A lone isoleucine stands out in a site made largely of alanines, with a lysine and an arginine at its margins. The site belongs to a Cro/Cl family transcriptional regulator from Pseudomonadota, and the binder is a 121-residue nanobody. All structures here are models, and every effect on binding is a prediction drawn from them rather than a measurement.

Target sequence: MDALSRAVEIAKGQAALASAIGVKQQHVWNWLSRGRVPAEHCPAIERATAGAVRCEELRPDVAWGVLREQVEPTPEPAKAGA

Starting nanobody: QVQLQESGGGLEQPGGSLRLSCATSGVTGTIINEGWYRQAPGKQRELVATFFFVGATHYADFVEGRFTISRDNAKNTVYLQMNGLRPEDTAVYYCHAGAYDRRSRRYTEYWGQGTQVTVSS

Predicted starting complex, target first:
């Protein structure tokens, strides 16, 4: 299942995802039909799914690294956590 | 263990009001969405309203502005204020929550037991 379809499934429908990211349901339908999400809307989808669907999955052709100012966390040392 | 505890259902007259509550506990990760579905006898379960953790809400068309979903983050409780009740709103209302755990990369859905709402004249 592609990333956009997964986001729709998590949100429980195209109209619900549209509400969550502030677009019209028609836009989500169009993106599904074309198989392509506009890059400008990918961050809202990632945020609305709490990272379950990432920009890199939605638009792998875009260099998202430039927009991510944080370095990926290093693996935690062998120290007791919670 | 995750618990969704519903309350607030009951019997009302047409035009009346009810407020449903759903308290959640034990969820690991981030609750992405939570809300309400309903199911009348012989019908499919249908979405009523969703509250997204980013603050957005969504309502099914049949709600027609009569219901309002809200959340008290301190209590981990979602509410459905139902005004202008109609006989066709009669159904079992189920609380729903979807959660994503970034560490395990798992999305999990949770459902309440249901609370009966009955609207009759």

Residues are numbered sequentially along each chain, not by an antibody scheme. Substitutions are always in the nanobody, and each design is compared with its parent, the best design up to that point.

The first design carries F53R in CDR2, where the phenylalanine lies against target R47, A48 and A50. It is predicted to bind more tightly and becomes the parent. The arginine only grazes target R47, while nanobody Y37 gains a contact with target K12. These contacts do not readily explain the gain, but they suggest that the ring at position 53 is dispensable.

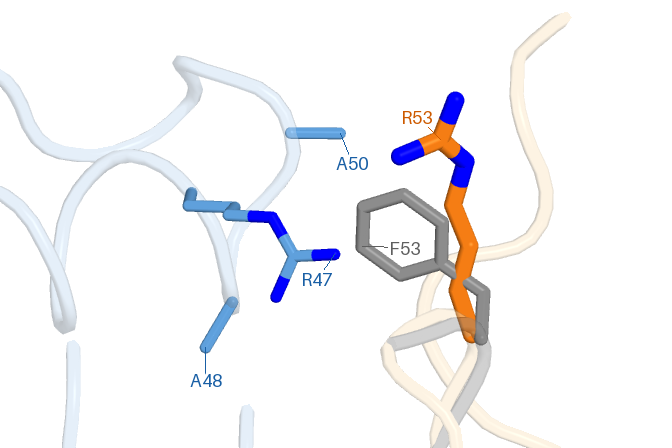
F53R beside target R47, A48 and A50, with the old side chain in gray, the new one in orange and target residues in blue. Throughout, dashed lines are the polar contacts of just the one model drawn; the description keeps to bonds found in a majority of the models.

F52I replaces another CDR2 ring, which rests on target A11, A16 and A20. This design is predicted to bind much more weakly, and its model gives no reliable placement on the target. Alanines expose a shallow nonpolar surface, which a broad ring probably covers better than a branched aliphatic side chain.

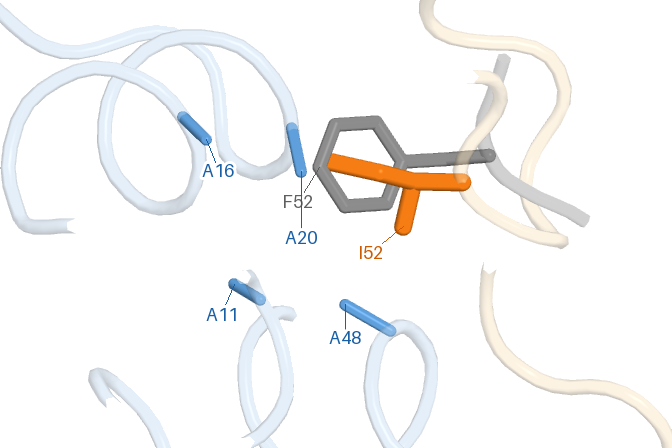
F52I with target A11, A16, A20 and A48.

In CDR3, Y107K removes a tyrosine that packs against target I10 and hydrogen bonds to its backbone. Predicted binding is far weaker, with no dependable bound structure. A flexible, charged lysine is likely a poor replacement for a ring lying on an exposed isoleucine.

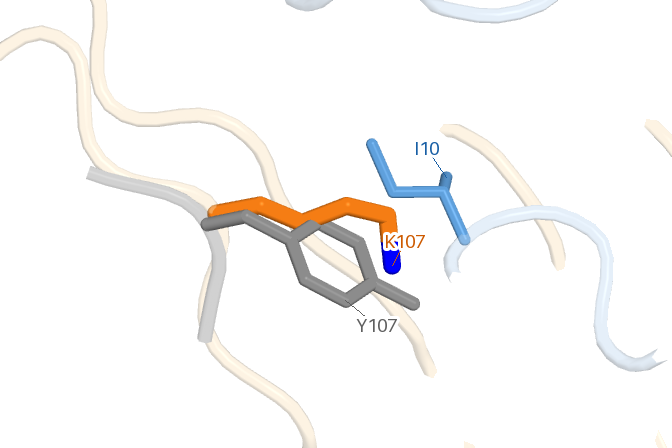
Y107K and target I10, with the variant laid onto the parent's pose.

T57D changes a CDR2 threonine that only brushes target S19. The design is predicted to bind much more weakly and cannot be positioned with confidence. So marginal a contact does not account for the loss. One possibility is that a negative charge here disturbs the loop or is costly to shield from water.

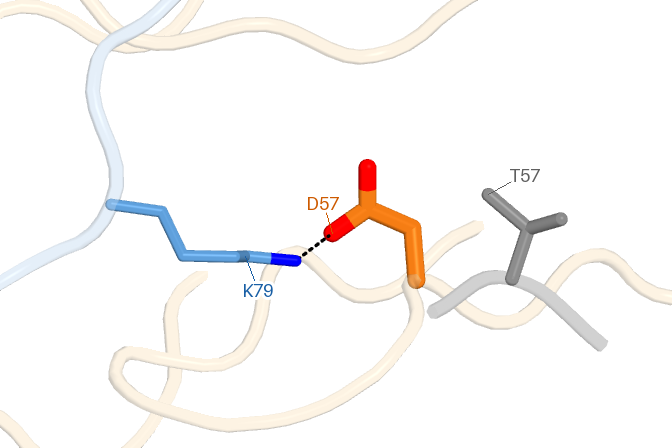
T57D shown with target K79.

A56I enlarges the neighboring CDR2 residue, an alanine that sits against target A20. Much weaker binding is predicted. The isoleucine reaches target A16 and S19 as well as A20, and nanobody N33 and F52 gain contacts with target K12 and A48, respectively. However, nanobody V54 leaves target R47, H58 leaves target A15, and Y37 leaves target K12. The added bulk appears to shift a closely fitted loop.

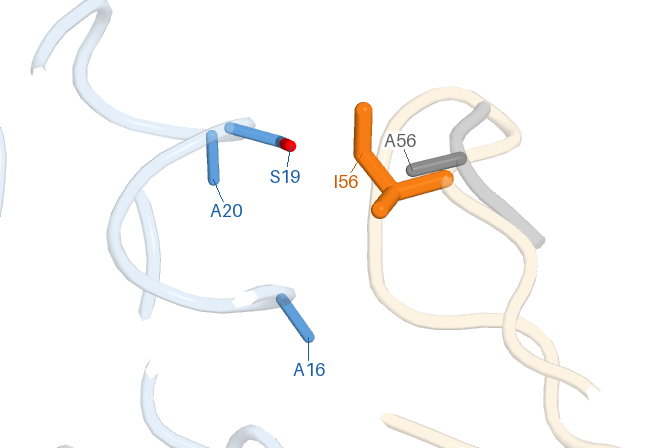
A56I with target A16, S19 and A20, the parent laid onto the new pose.

Y100V shortens a CDR3 residue that covers target G51 and A52. The design is predicted to bind more tightly and becomes the parent, carrying F53R with it. The valine contacts target A50 and A52, and nanobody R105 now packs against target G51 and R54, despite the like charges of the arginines. Nanobody I32 and Y37 lose their respective contacts with target I10 and K12. The smaller side chain may let CDR3 settle differently over this target loop.

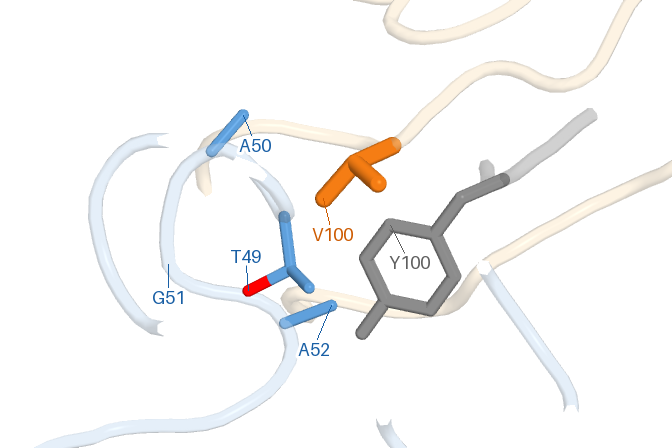
Y100V with target T49, A50, G51 and A52.

The next design combines V54I and H58L in CDR2 with R105Y in CDR3. In the parent, V54 touches target R47 and A48, and H58 lies on target A15, A16 and S19, hydrogen bonding to the serine. R105 rests against target G51 and R54. The combination is predicted to bind far more weakly and yields no trustworthy complex. It removes both a hydrogen-bonding ring and a like-charge pairing, but the loss cannot be assigned to any one substitution.

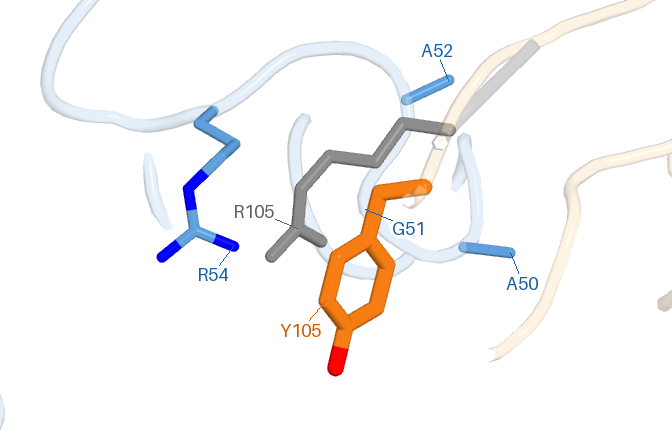
R105Y with target A50, G51, A52 and R54.

Another design joins V54I to H58Y and to N33L, which replaces a CDR1 asparagine hydrogen bonded to the backbone of target I10. It is predicted to bind more weakly. L33 packs against target I10, Y58 covers target A15, A16 and S19 without the histidine's hydrogen bond, and I54 adds target A20 to the valine's contacts. Nanobody T30 loses touch with target A50. This design alone cannot show which change is costly.

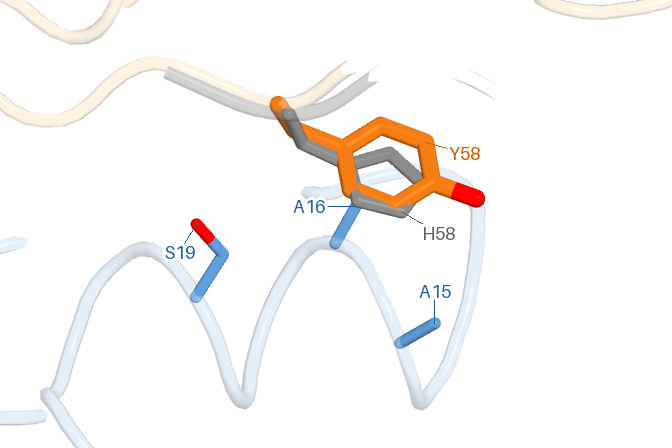
H58Y with target A15, A16 and S19.

V54I is then made by itself, at the valine that meets target R47 and A48. Weaker binding is again predicted, so this substitution could account for the preceding result. The isoleucine keeps those contacts and extends to target A20. Its extra carbon may crowd a space that valine already fills, and a wider reach need not mean a better fit.

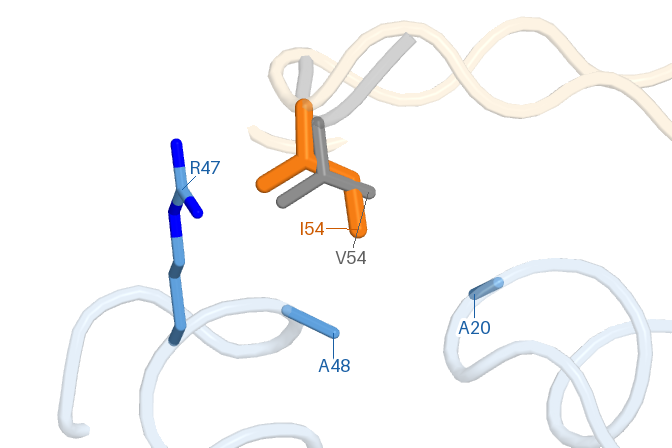
V54I with target A20, R47 and A48.

H58R replaces the histidine that lies across target A15, A16 and S19. The design is predicted to bind much more weakly. The arginine abandons that patch and hydrogen bonds to the backbone of target K12. The interface rearranges, with nanobody I32 and F52 meeting target I10 and nanobody T50 meeting target K12. Meanwhile, I32 leaves target A50 and V54 leaves target R47 and A48. A flat ring probably suits this helix face better than a long, charged chain.

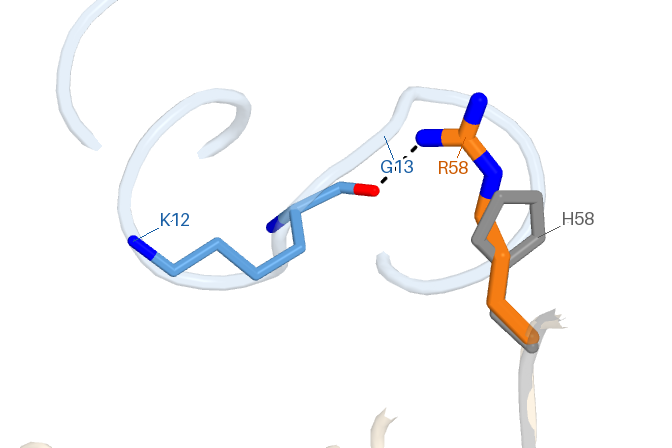
H58R with target K12 and G13, the parent laid onto the new pose.

T57N returns to the threonine that skims target S19. Predicted binding is essentially unchanged, and the parent is retained. The asparagine is equally peripheral, while nanobody A56 trades its packing on target A20 for a backbone-to-backbone hydrogen bond with target S19. Because asparagine resembles aspartate in shape, the earlier T57D result more likely reflects charge than size.

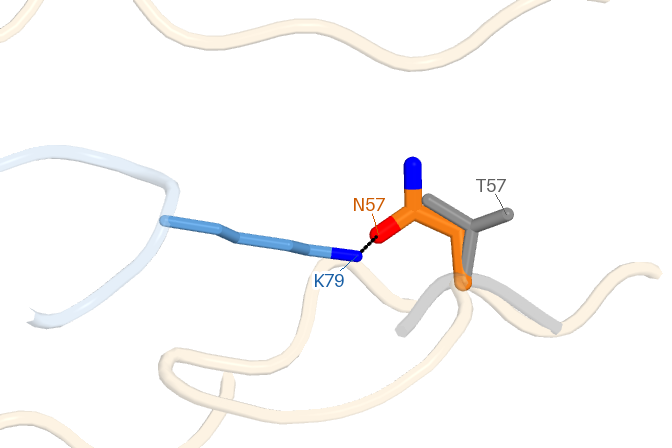
T57N and target K79, with the parent laid onto the new pose.

V54G, R105L and Y107F are made together, at residues that contact target R47 and A48, target G51 and R54, and target I10, respectively. The design is predicted to bind far more weakly, and no convincing bound arrangement emerges. Glycine removes a packing side chain and may loosen CDR2, leucine removes a charge, and phenylalanine lacks the tyrosine hydroxyl. Their separate effects are unresolved.

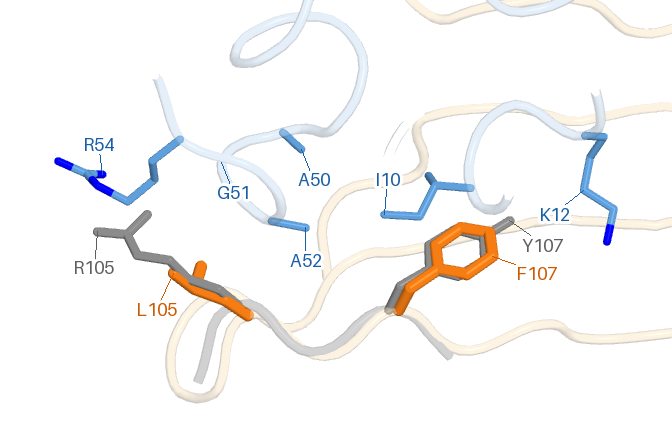
R105L and Y107F with target I10, K12, A50, G51, A52 and R54.

N33L and H58Y are next combined with V100Y, leaving V54 in place. In the parent, N33 hydrogen bonds to the backbone of target I10, H58 packs on target A15, A16 and S19 and bonds to the serine, and V100 touches target A50 and A52. This design is predicted to bind more tightly, and all three substitutions pass into the new parent. L33 lies against target I10, Y58 spans the histidine's patch, and Y100 again covers target G51 and A52. Nanobody R105 withdraws from target G51 and R54, ending the like-charge pairing. Nonpolar packing may more than repay the lost hydrogen bonds, although no single substitution can be credited. The return of tyrosine suggests that the preference at position 100 may depend on its surroundings.

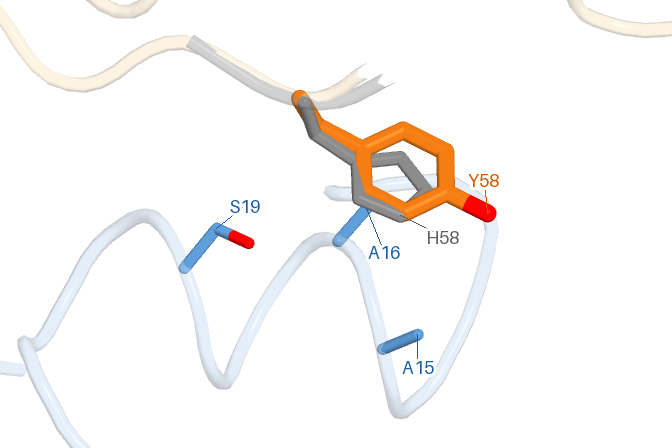
H58Y alongside target A15, A16 and S19.

I32T, Y58R and Y100L alter all three CDRs at once. I32 packs against target T49 and A50, Y58 against target A15, A16 and S19, and Y100 against target G51 and A52. Much weaker binding is predicted, and the model leaves the placement uncertain. Arginine at position 58 was already unfavorable alone, making it a plausible cause, though the more polar threonine or the leucine may contribute.

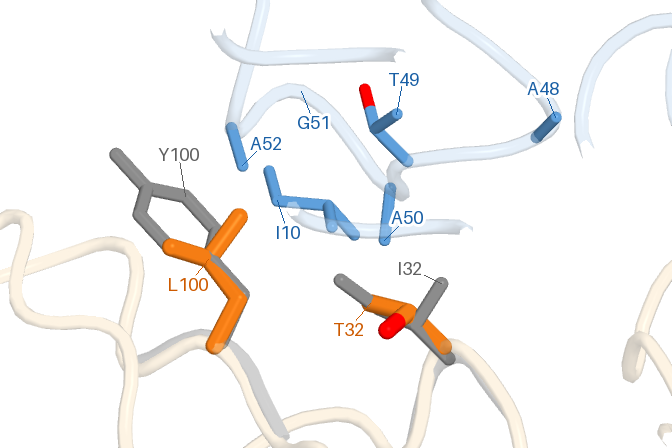
Y100L and I32T with target I10 and A48 through A52, the variant laid onto the parent's pose.

A56I is repeated in the current parent, where the alanine still abuts target A20. The design is predicted to bind much more weakly, this time without a credible bound structure. The same result in two backgrounds supports the inference that there is little room at this position.

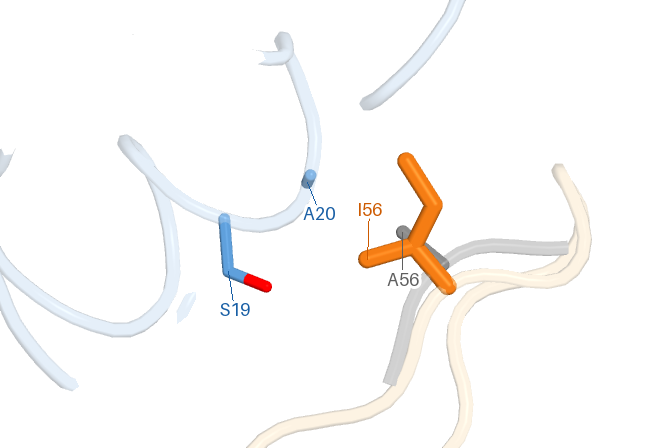
A56I with target S19 and A20.

F52L puts leucine in place of the ring on target A11, A16 and A20. Predicted binding is far weaker, and the complex cannot be modeled reliably. As with isoleucine, hydrophobicity alone seems insufficient, which points to the ring's size and flat shape.

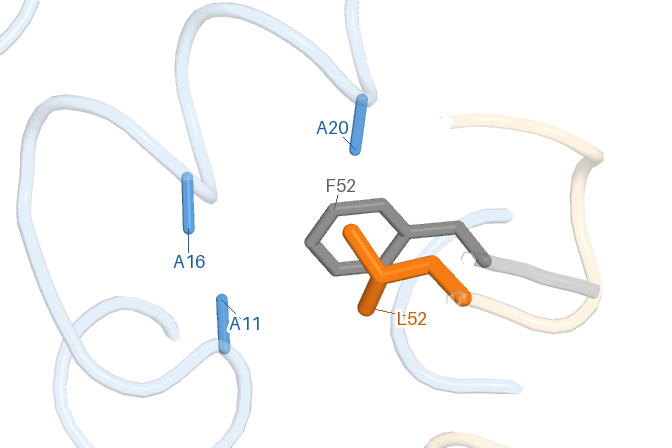
F52L with target A11, A16 and A20.

L33T, Y100T and Y107M replace the leucine and tyrosine that pack on target I10 and the tyrosine over target G51 and A52. The design is predicted to bind much more weakly. M107 still packs on target I10, but T33 scarcely reaches it, and T100 only grazes target T49 and A52. Nanobody T30 leaves target A50. Nanobody T57 gains a hydrogen bond involving backbone with target S19, and nanobody R105 forms a salt bridge with target E57 while approaching the like-charged target R6. These polar contacts apparently do not make up for the thinner packing, though the substitutions cannot be separated.

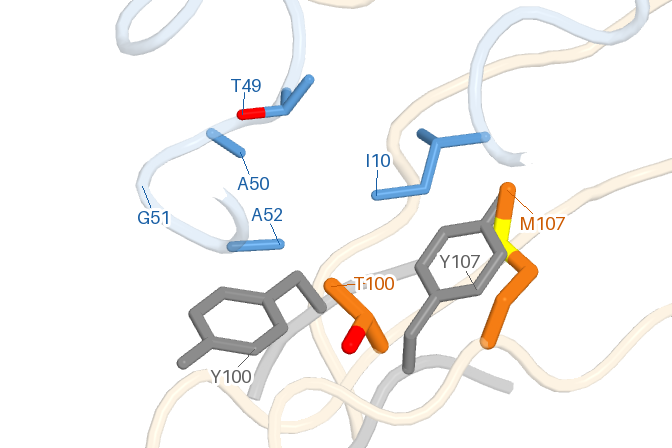
Y100T and Y107M with target I10, T49, A50, G51 and A52.

The best design overall differs from the start by N33L, F53R and H58Y, with position 100 back at its original tyrosine. It is predicted to bind much more tightly than the starting nanobody, and its interface is modeled with confidence.

Final nanobody: QVQLQESGGGLEQPGGSLRLSCATSGVTGTIILEGWYRQAPGKQRELVATFFRVGATYYADFVEGRFTISRDNAKNTVYLQMNGLRPEDTAVYYCHAGAYDRRSRRYTEYWGQGTQVTVSS

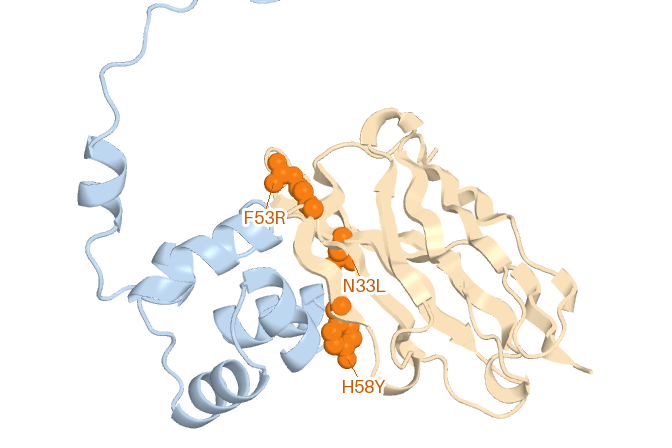
The final complex, with the target in pale blue, the nanobody in pale orange and the side chains that differ from the start as orange spheres.

The predictions favor a binder that covers this alanine-rich surface with close-fitting, largely nonpolar side chains. Nanobody F52 supplies a ring over target A11, A16 and A20, and position 58 favors a ring over target A15, A16 and S19, with tyrosine in the best design. Target I10 is covered by nanobody Y107 and L33, although the evidence for leucine comes only from combined substitutions. Between the CDR2 rings, the models prefer a compact valine at position 54 and alanine at 56, while position 53 does better with arginine than phenylalanine and needs little contact.

Nanobody T30 and I32 together cover target T49 and A50, tyrosine or valine at position 100 meets the target loop around A52, and nanobody E109 forms a salt bridge with target K12. Positions 30 and 109 are not varied, so their importance is untested. The predictions argue against isoleucine or leucine at 52, isoleucine at 54 or 56, aspartate at 57, and long, positively charged side chains in place of the rings at 58 and 107.